The target was a DUF2147 domain-containing protein from Neolewinella.

Target sequence: MKRLFTLTLLLLPILAFGQWRSDISGSWTGLLLQNEGGFAEQFELYMNLEQIGLSVKGTAYVRLGELQAEMKVSGFQTPDGSWRISELEILRNNKAGLTVAWCLKEYDLRADYRDGELVLTGPWWGNSEYGPCVPGSITLRKRIKVASLFRGENPVDVEPHG

Starting minibinder, 77 residues: SEIERIIKKLKKLKKKIKKAMKENGVGSEKVRKLFREYNRLTIQLQALIEEYKDELSDEEYEEYMKELNKAKQFMQV

Computed backbone of the complex, before any changes:
Amino acid sequence: MKRLFTLTLLLLPILAFGQWRSDISGSWTGLLLQNEGGFAEQFELYMNLEQIGLSVKGTAYVRLGELQAEMKVSGFQTPDGSWRISELEILRNNKAGLTVAWCLKEYDLRADYRDGELVLTGPWWGNSEYGPCVPGSITLRKRIKVASLFRGENPVDVEPHG
Amino acid sequence: SEIERIIKKLKKLKKKIKKAMKENGVGSEKVRKLFREYNRLTIQLQALIEEYKDELSDEEYEEYMKELNKAKQFMQV
Repeated sequence: MKRLFTLTLLLLPILAFGQWRSDISGSWTGLLLQNEGGFAEQFELYMNLEQIGLSVKGTAYVRLGELQAEMKVSGFQTPDGSWRISELEILRNNKAGLTVAWCLKEYDLRADYRDGELVLTGPWWGNSEYGPCVPGSITLRKRIKVASLFRGENPVDVEPHG
Repeated sequence: SEIERIIKKLKKLKKKIKKAMKENGVGSEKVRKLFREYNRLTIQLQALIEEYKDELSDEEYEEYMKELNKAKQFMQV
């Protein structure tokens, strides 16, 4: 058999699985922090990401009460291992009756394991029609799908009608 | 000066808006009213800086434009 066959079989699956696994695909929950001078100190941040090789695409959803926006995102992994992600457009929003401008943001995020949990952290910056935004940082953790399923908690619609 | 008075009003109003967001919610009527005044004063500040720029030193103009940009940054999310 088996010893030669077993050694060969072990090597093949390791290589194949390593090439096909997505590192940052999934649903992410956390905080978007804004430095002093910005509108608010922190916002809820949610992301849904699909990784294909070194590319990533998906959505980002930011919320502070009724103030909400959902953005289309795309990005790539840089040679140093970080993920550069750009907000490309606003898909829907609710300005909560305020005359605000949305920042279209850039993120520079690093994936790390902390206590057995995958975390994305790093800075963000961006621009609006009013010019450069007050930048900040992001911390995201992967959602536990079992709890989400039985609790029924999903991100709310960004733009309620009426 | 009038420019400096508006800058002081904007700083005070920013604190009131932050407090009102925590106490009443970001979508509350109180926050909306305060934010409308903040926006109005920001527009007024920009207009005054442009009206008086030939009478300002380069250092005063740069300082006032810095304060105007801070006010605009507060209106970005």

The site consisted mostly of target loops, around F39, from A96 to C103 and from S128 to V134, with strands contributing the hydrophobic F43, L64 and L67. The binder met it with three helices, the loop after helix 1 and a short C-terminal tail.

All structures and outcomes were computed, and none was measured by experiment. Each mutant was compared with its parent, the best design so far, and its swaps were kept only where stated. Residues below are the binder's unless assigned to the target.

## Mutant 1

V26I enlarged a loop valine touching target L64 and L67. V77L lengthened the last residue, nestled among target F39, F43, L67, V100 and W102. Computed binding stayed about level. Both replacements kept those partners, suggesting room for an extra carbon.

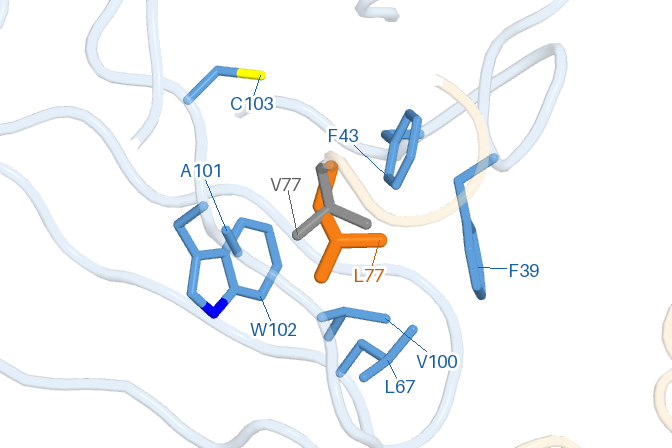
V77L (old side chain gray, new orange) among target F43, V100 and W102 (blue). The close-ups each come from a single predicted structure, whose polar contacts are dashed; the text follows the consensus of the predictions, so the two can differ.

## Mutant 2

V77L returned with G27V, at a loop glycine grazing target E66 and A96, and N39F, at a helix 2 asparagine grazing target T99. The mutant scored above the parent and replaced it. V27 packed against target E66, L67 and A96, and binder F39 against target T99 and Y130. Filling two sparse spots with hydrophobic groups probably helped, though neither swap was tested alone.

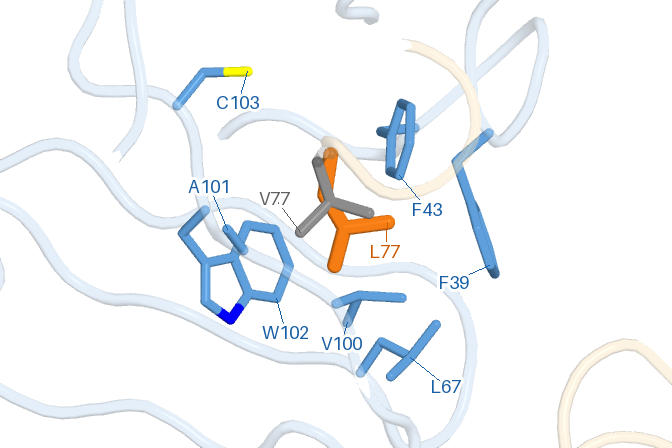
V77L with target F39, F43, L67 and W102.

## Mutant 3

V27S made the new loop contact polar, F74W enlarged a helix 3 ring on target F39, and Q76N shortened a tail residue lying against target S128, Y130 and C133. Predicted affinity was lower. S27 and W74 hydrogen-bonded to target E66 and G38, respectively, but this perhaps failed to repay the packing lost at positions 27 and 76.

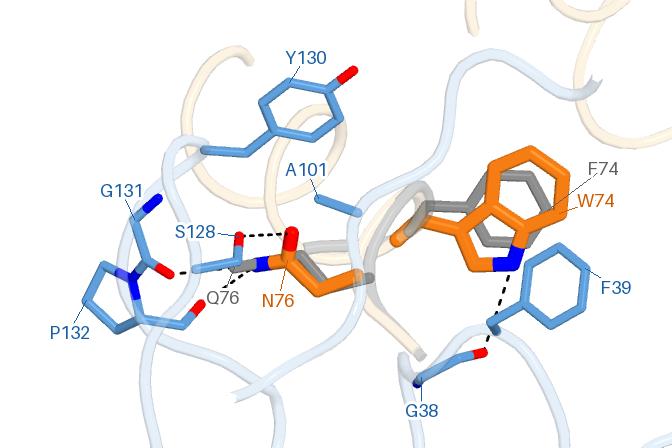
Q76N and F74W near target G38, F39, S128 and Y130.

## Mutant 4

Three swaps altered helix 2: R32K, where arginine hydrogen-bonded to the backbone of target A96; F35Y, against target F39 and V100; and F39L, against target T99 and Y130. Computed binding went down. K32 lacked the hydrogen bond and L39 did not reach target Y130, and either loss could have contributed.

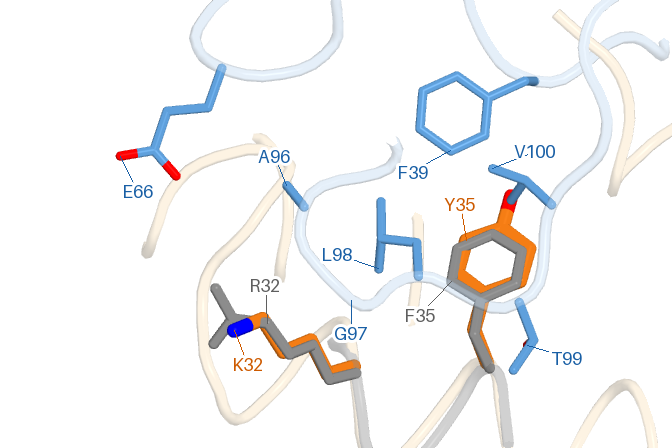
F35Y and R32K beside target F39, A96 and L98.

## Mutant 5

Q76Y replaced the glutamine hydrogen-bonded to target S128 and G131, while L77Y put a ring in the hydrophobic pocket around the last residue. The pair scored far below the parent. Y76 traded those bonds for others, and Y77 lost target L67. Two bulky rings may have fitted the tail's site poorly.

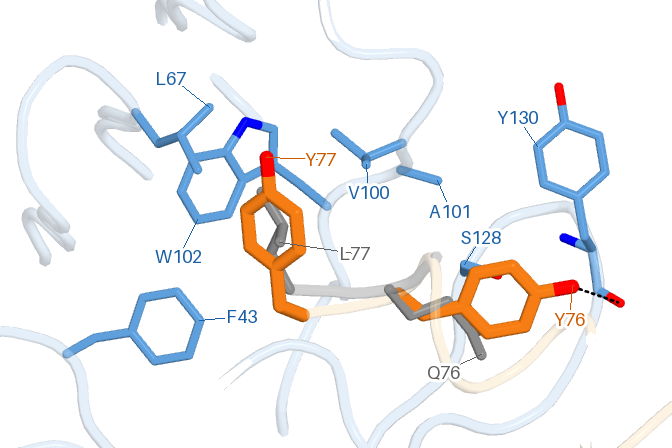
Q76Y and L77Y amid target F43, W102, S128 and Y130.

## Mutant 6

F39Y added a hydroxyl beside target T99 and Y130, F74L removed a ring from against target F39, and L77K brought charge to the pocket. The combination was predicted to be tolerated, with little change. Y39 and K77 kept their predecessors' partners, while L74 made scant contact. Lysine's hydrocarbon stem may have stood in for leucine.

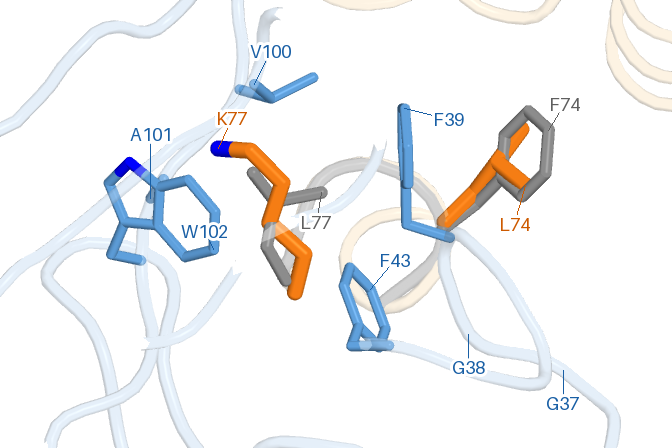
L77K and F74L with target F39, F43 and W102.

## Mutant 7

V26K, F35T and F74Y changed three residues that touched target F39, with V26 also reaching target L64. Predicted affinity was much lower. Y74 stayed in contact, but K26 found no lasting partner and T35 touched only target L98. Polar replacements probably left this hydrophobic patch poorly covered.

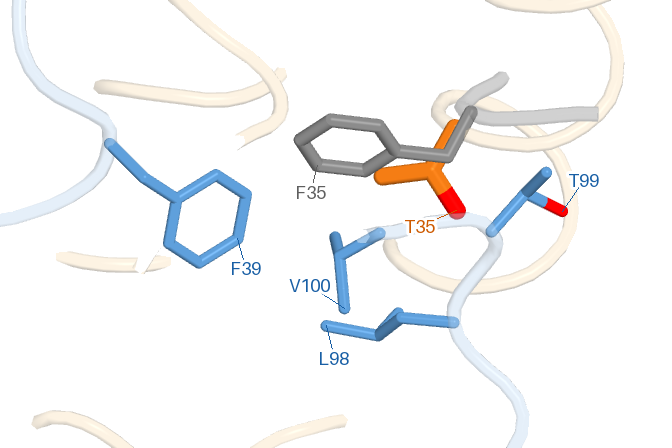
F35T near target F39, L98 and V100.

## Mutant 8

K18M replaced a helix 1 lysine salt-bridged to target E36, and F35Y again altered the ring on target F39 and V100. This mutant came out behind in the prediction. Y35 kept its contacts, whereas M18 had no steady ones. The missing charge pair, a poorly accommodated hydroxyl or both could explain it.

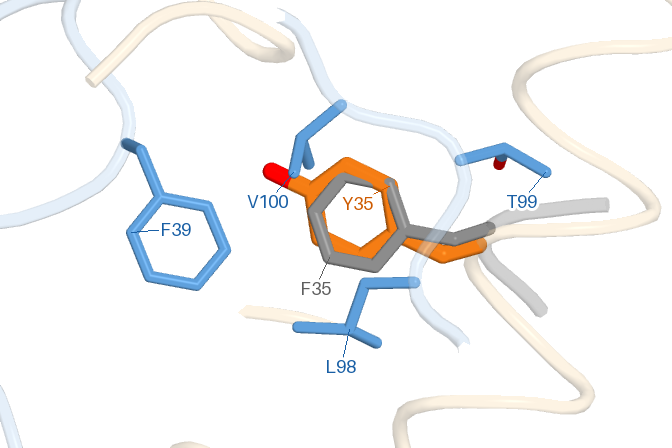
F35Y beside target F39, T99 and V100.

## Mutant 9

F35L and F74A shrank two side chains resting on target F39. Computed binding went up, making this the new parent. L35 settled against target L98, A74 hardly met the target, and backbone groups of target G38, F39 and P132 gained hydrogen bonds from binder K18 or Q73. Less bulk may have let the helices sit more favorably.

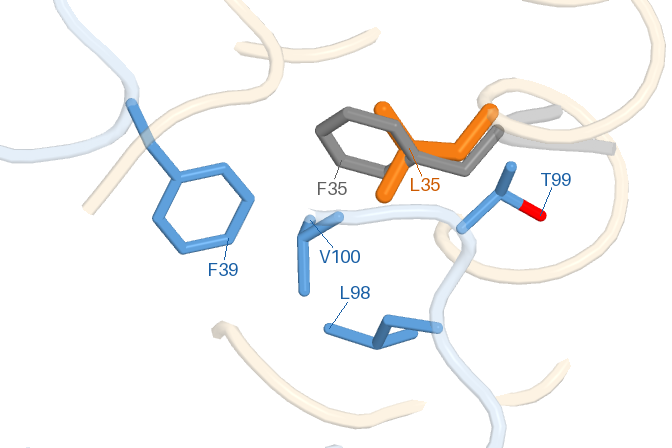
F35L with target F39, L98 and V100.

## Mutant 10

M21Q in helix 1 and V26P changed two more neighbors of target F39, and R36Y replaced a helix 2 arginine that skimmed target T99. Together they were predicted to be damaging. Q21 exchanged packing for a hydrogen bond, P26 retained only target L64, and Y36 leaned on target T99. Thinner hydrophobic cover over target F39 was a plausible cause.

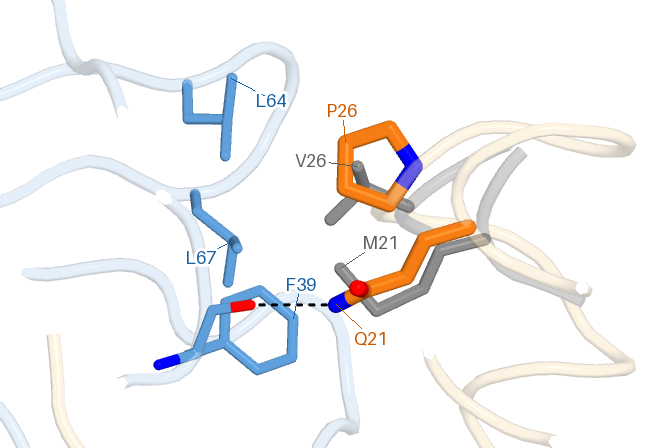
V26P and M21Q near target F39, L64 and L67.

## Mutant 11

K22R in helix 1 and N69M in helix 3 changed residues without consistent target contacts. Predicted affinity hardly moved. R22 remained unengaged, and M69 reached target P132, perhaps too peripheral a contact to matter.

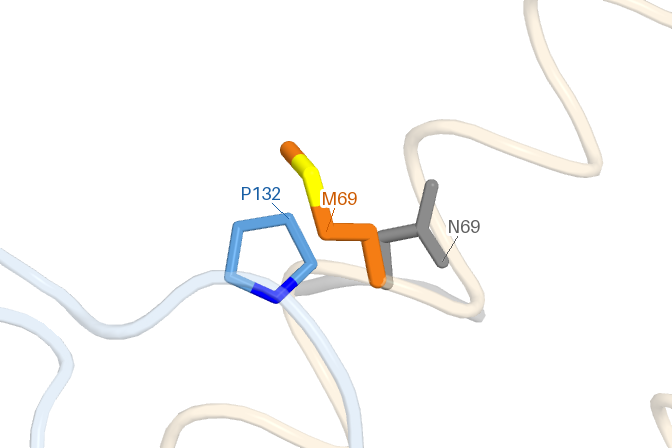
N69M beside target P132.

## Mutant 12

L35F, beside target L98, and L77V, in the pocket, restored starting residues, while F39K replaced the ring on target T99 and Y130. Computed binding dropped sharply. V77 kept the pocket contacts, but K39 lost target Y130, F35 returned to target F39, and V27 left target E66 and L67. Lost aromatic packing and renewed crowding may have combined.

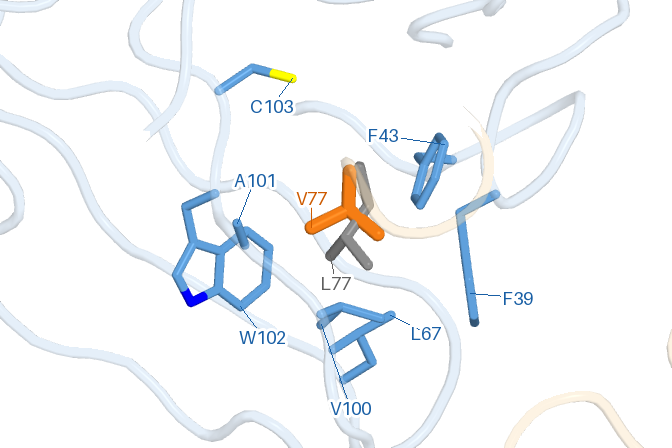
L77V among target F43, V100 and W102.

## Mutant 13

K14R changed a helix 1 residue brushing target G37, K72M replaced a helix 3 lysine bonded to the backbone of target Y130, and L77F enlarged the pocket residue. The mutant scored below the parent. R14 had no stable partner, M72 lost the bond, and F77 added target L67. The ring may have nudged the tail, since Q76 lost a bond to target P132.

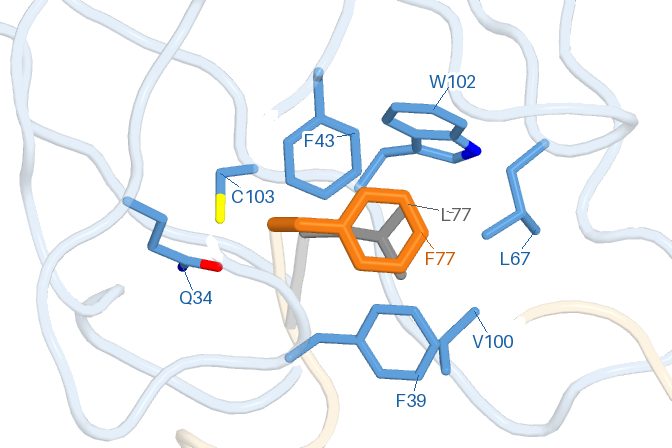
L77F with target F43, L67 and W102.

## Mutant 14

M21F replaced the methionine on target F39, and Q73R the helix 3 glutamine bonded to target P132. The pair came out far behind in the prediction. Packing persisted, but both R73 and K72 lacked the parent's bonds to the target backbone. Those losses may have mattered, though they hardly explain so large a drop.

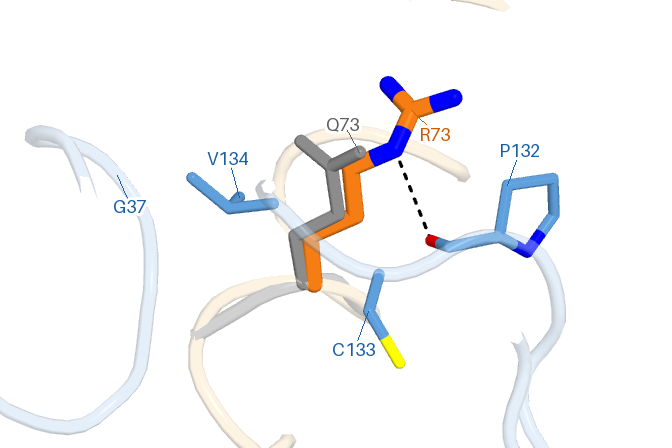
Q73R near target P132 and V134.

## Mutant 15

V27Y enlarged the valine on target E66, L67 and A96, while F39Y and, in helix 3, M75I changed two neighbors of target Y130. Predicted affinity was far lower. Y27 and I75 actually gained contacts, although V26 lost target L64. Since F39Y had appeared in a tolerated mutant, bulk at 27 or branching at 75 seemed likelier causes.

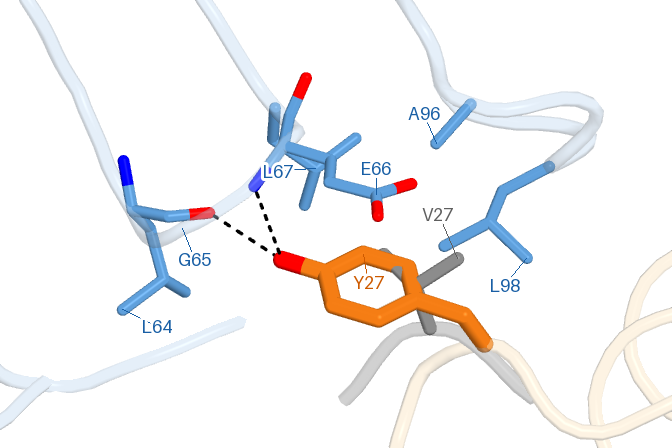
V27Y beside target L64, E66, L67 and A96.

## Mutant 16

V27S again replaced that valine, Q73T shortened the link to target P132, and A74N changed a residue just grazing the target. Computed binding went down. S27 hydrogen-bonded to target E66 without packing, T73 bonded to target G37 instead of P132, and N74 stayed marginal. As in mutant 3, serine may have covered too little surface.

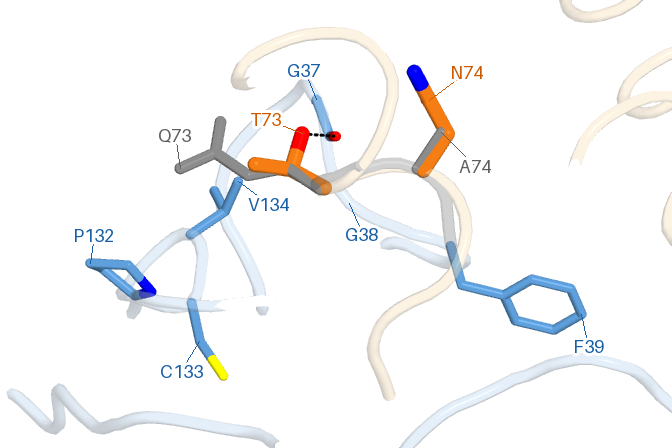
Q73T and A74N near target G37, P132 and V134.

## Mutant 17

V27K put a charge beside target E66 and L67, R32L removed the arginine bonded to target A96, and M75F replaced the methionine on target Y130. The set was predicted to be severely damaging. Positions 27 and 32 both lost target A96, F75 moved to target F39, and V26 and L35 lost their former partners, suggesting a broadly disturbed fit.

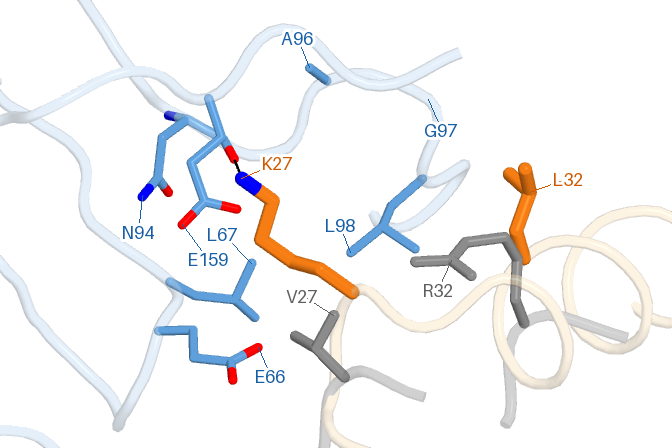
V27K and R32L with target E66, N94, A96 and L98.

## The final design and its lessons

Mutant 9 was the best overall, with higher predicted affinity than the start. It carried G27V, F35L, N39F, F74A and V77L.

Final sequence: SEIERIIKKLKKLKKKIKKAMKENGVVSEKVRKLLREYFRLTIQLQALIEEYKDELSDEEYEEYMKELNKAKQAMQL

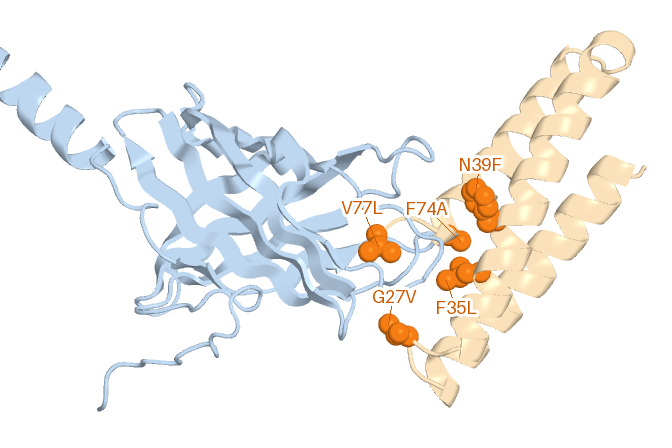
The final complex, with the target pale blue, the binder pale orange and side chains changed from the start as orange spheres.

Because swaps always came in groups, preferences at single positions remain inferences. The predictions favored a C-terminal anchor, with M75 and residue 77 pairing their backbones with target A101 and C103, and Q76 bonding to target S128. Leucine suited the pocket at 77, where valine and even lysine appeared tolerable.

Elsewhere they favored moderate aliphatic side chains at 21, 26, 27 and 35, a small residue at 74, and an aromatic ring at binder position 39 against target Y130. Long polar side chains at 18, 32, 72 and 73 supplied hydrogen bonds to the target's loop backbones. The predictions argued against rings at 21, 27 and 75 to 77, against polar replacements at 21, 26, 27 and 35, and against trading hydrophobic packing for an extra hydrogen bond.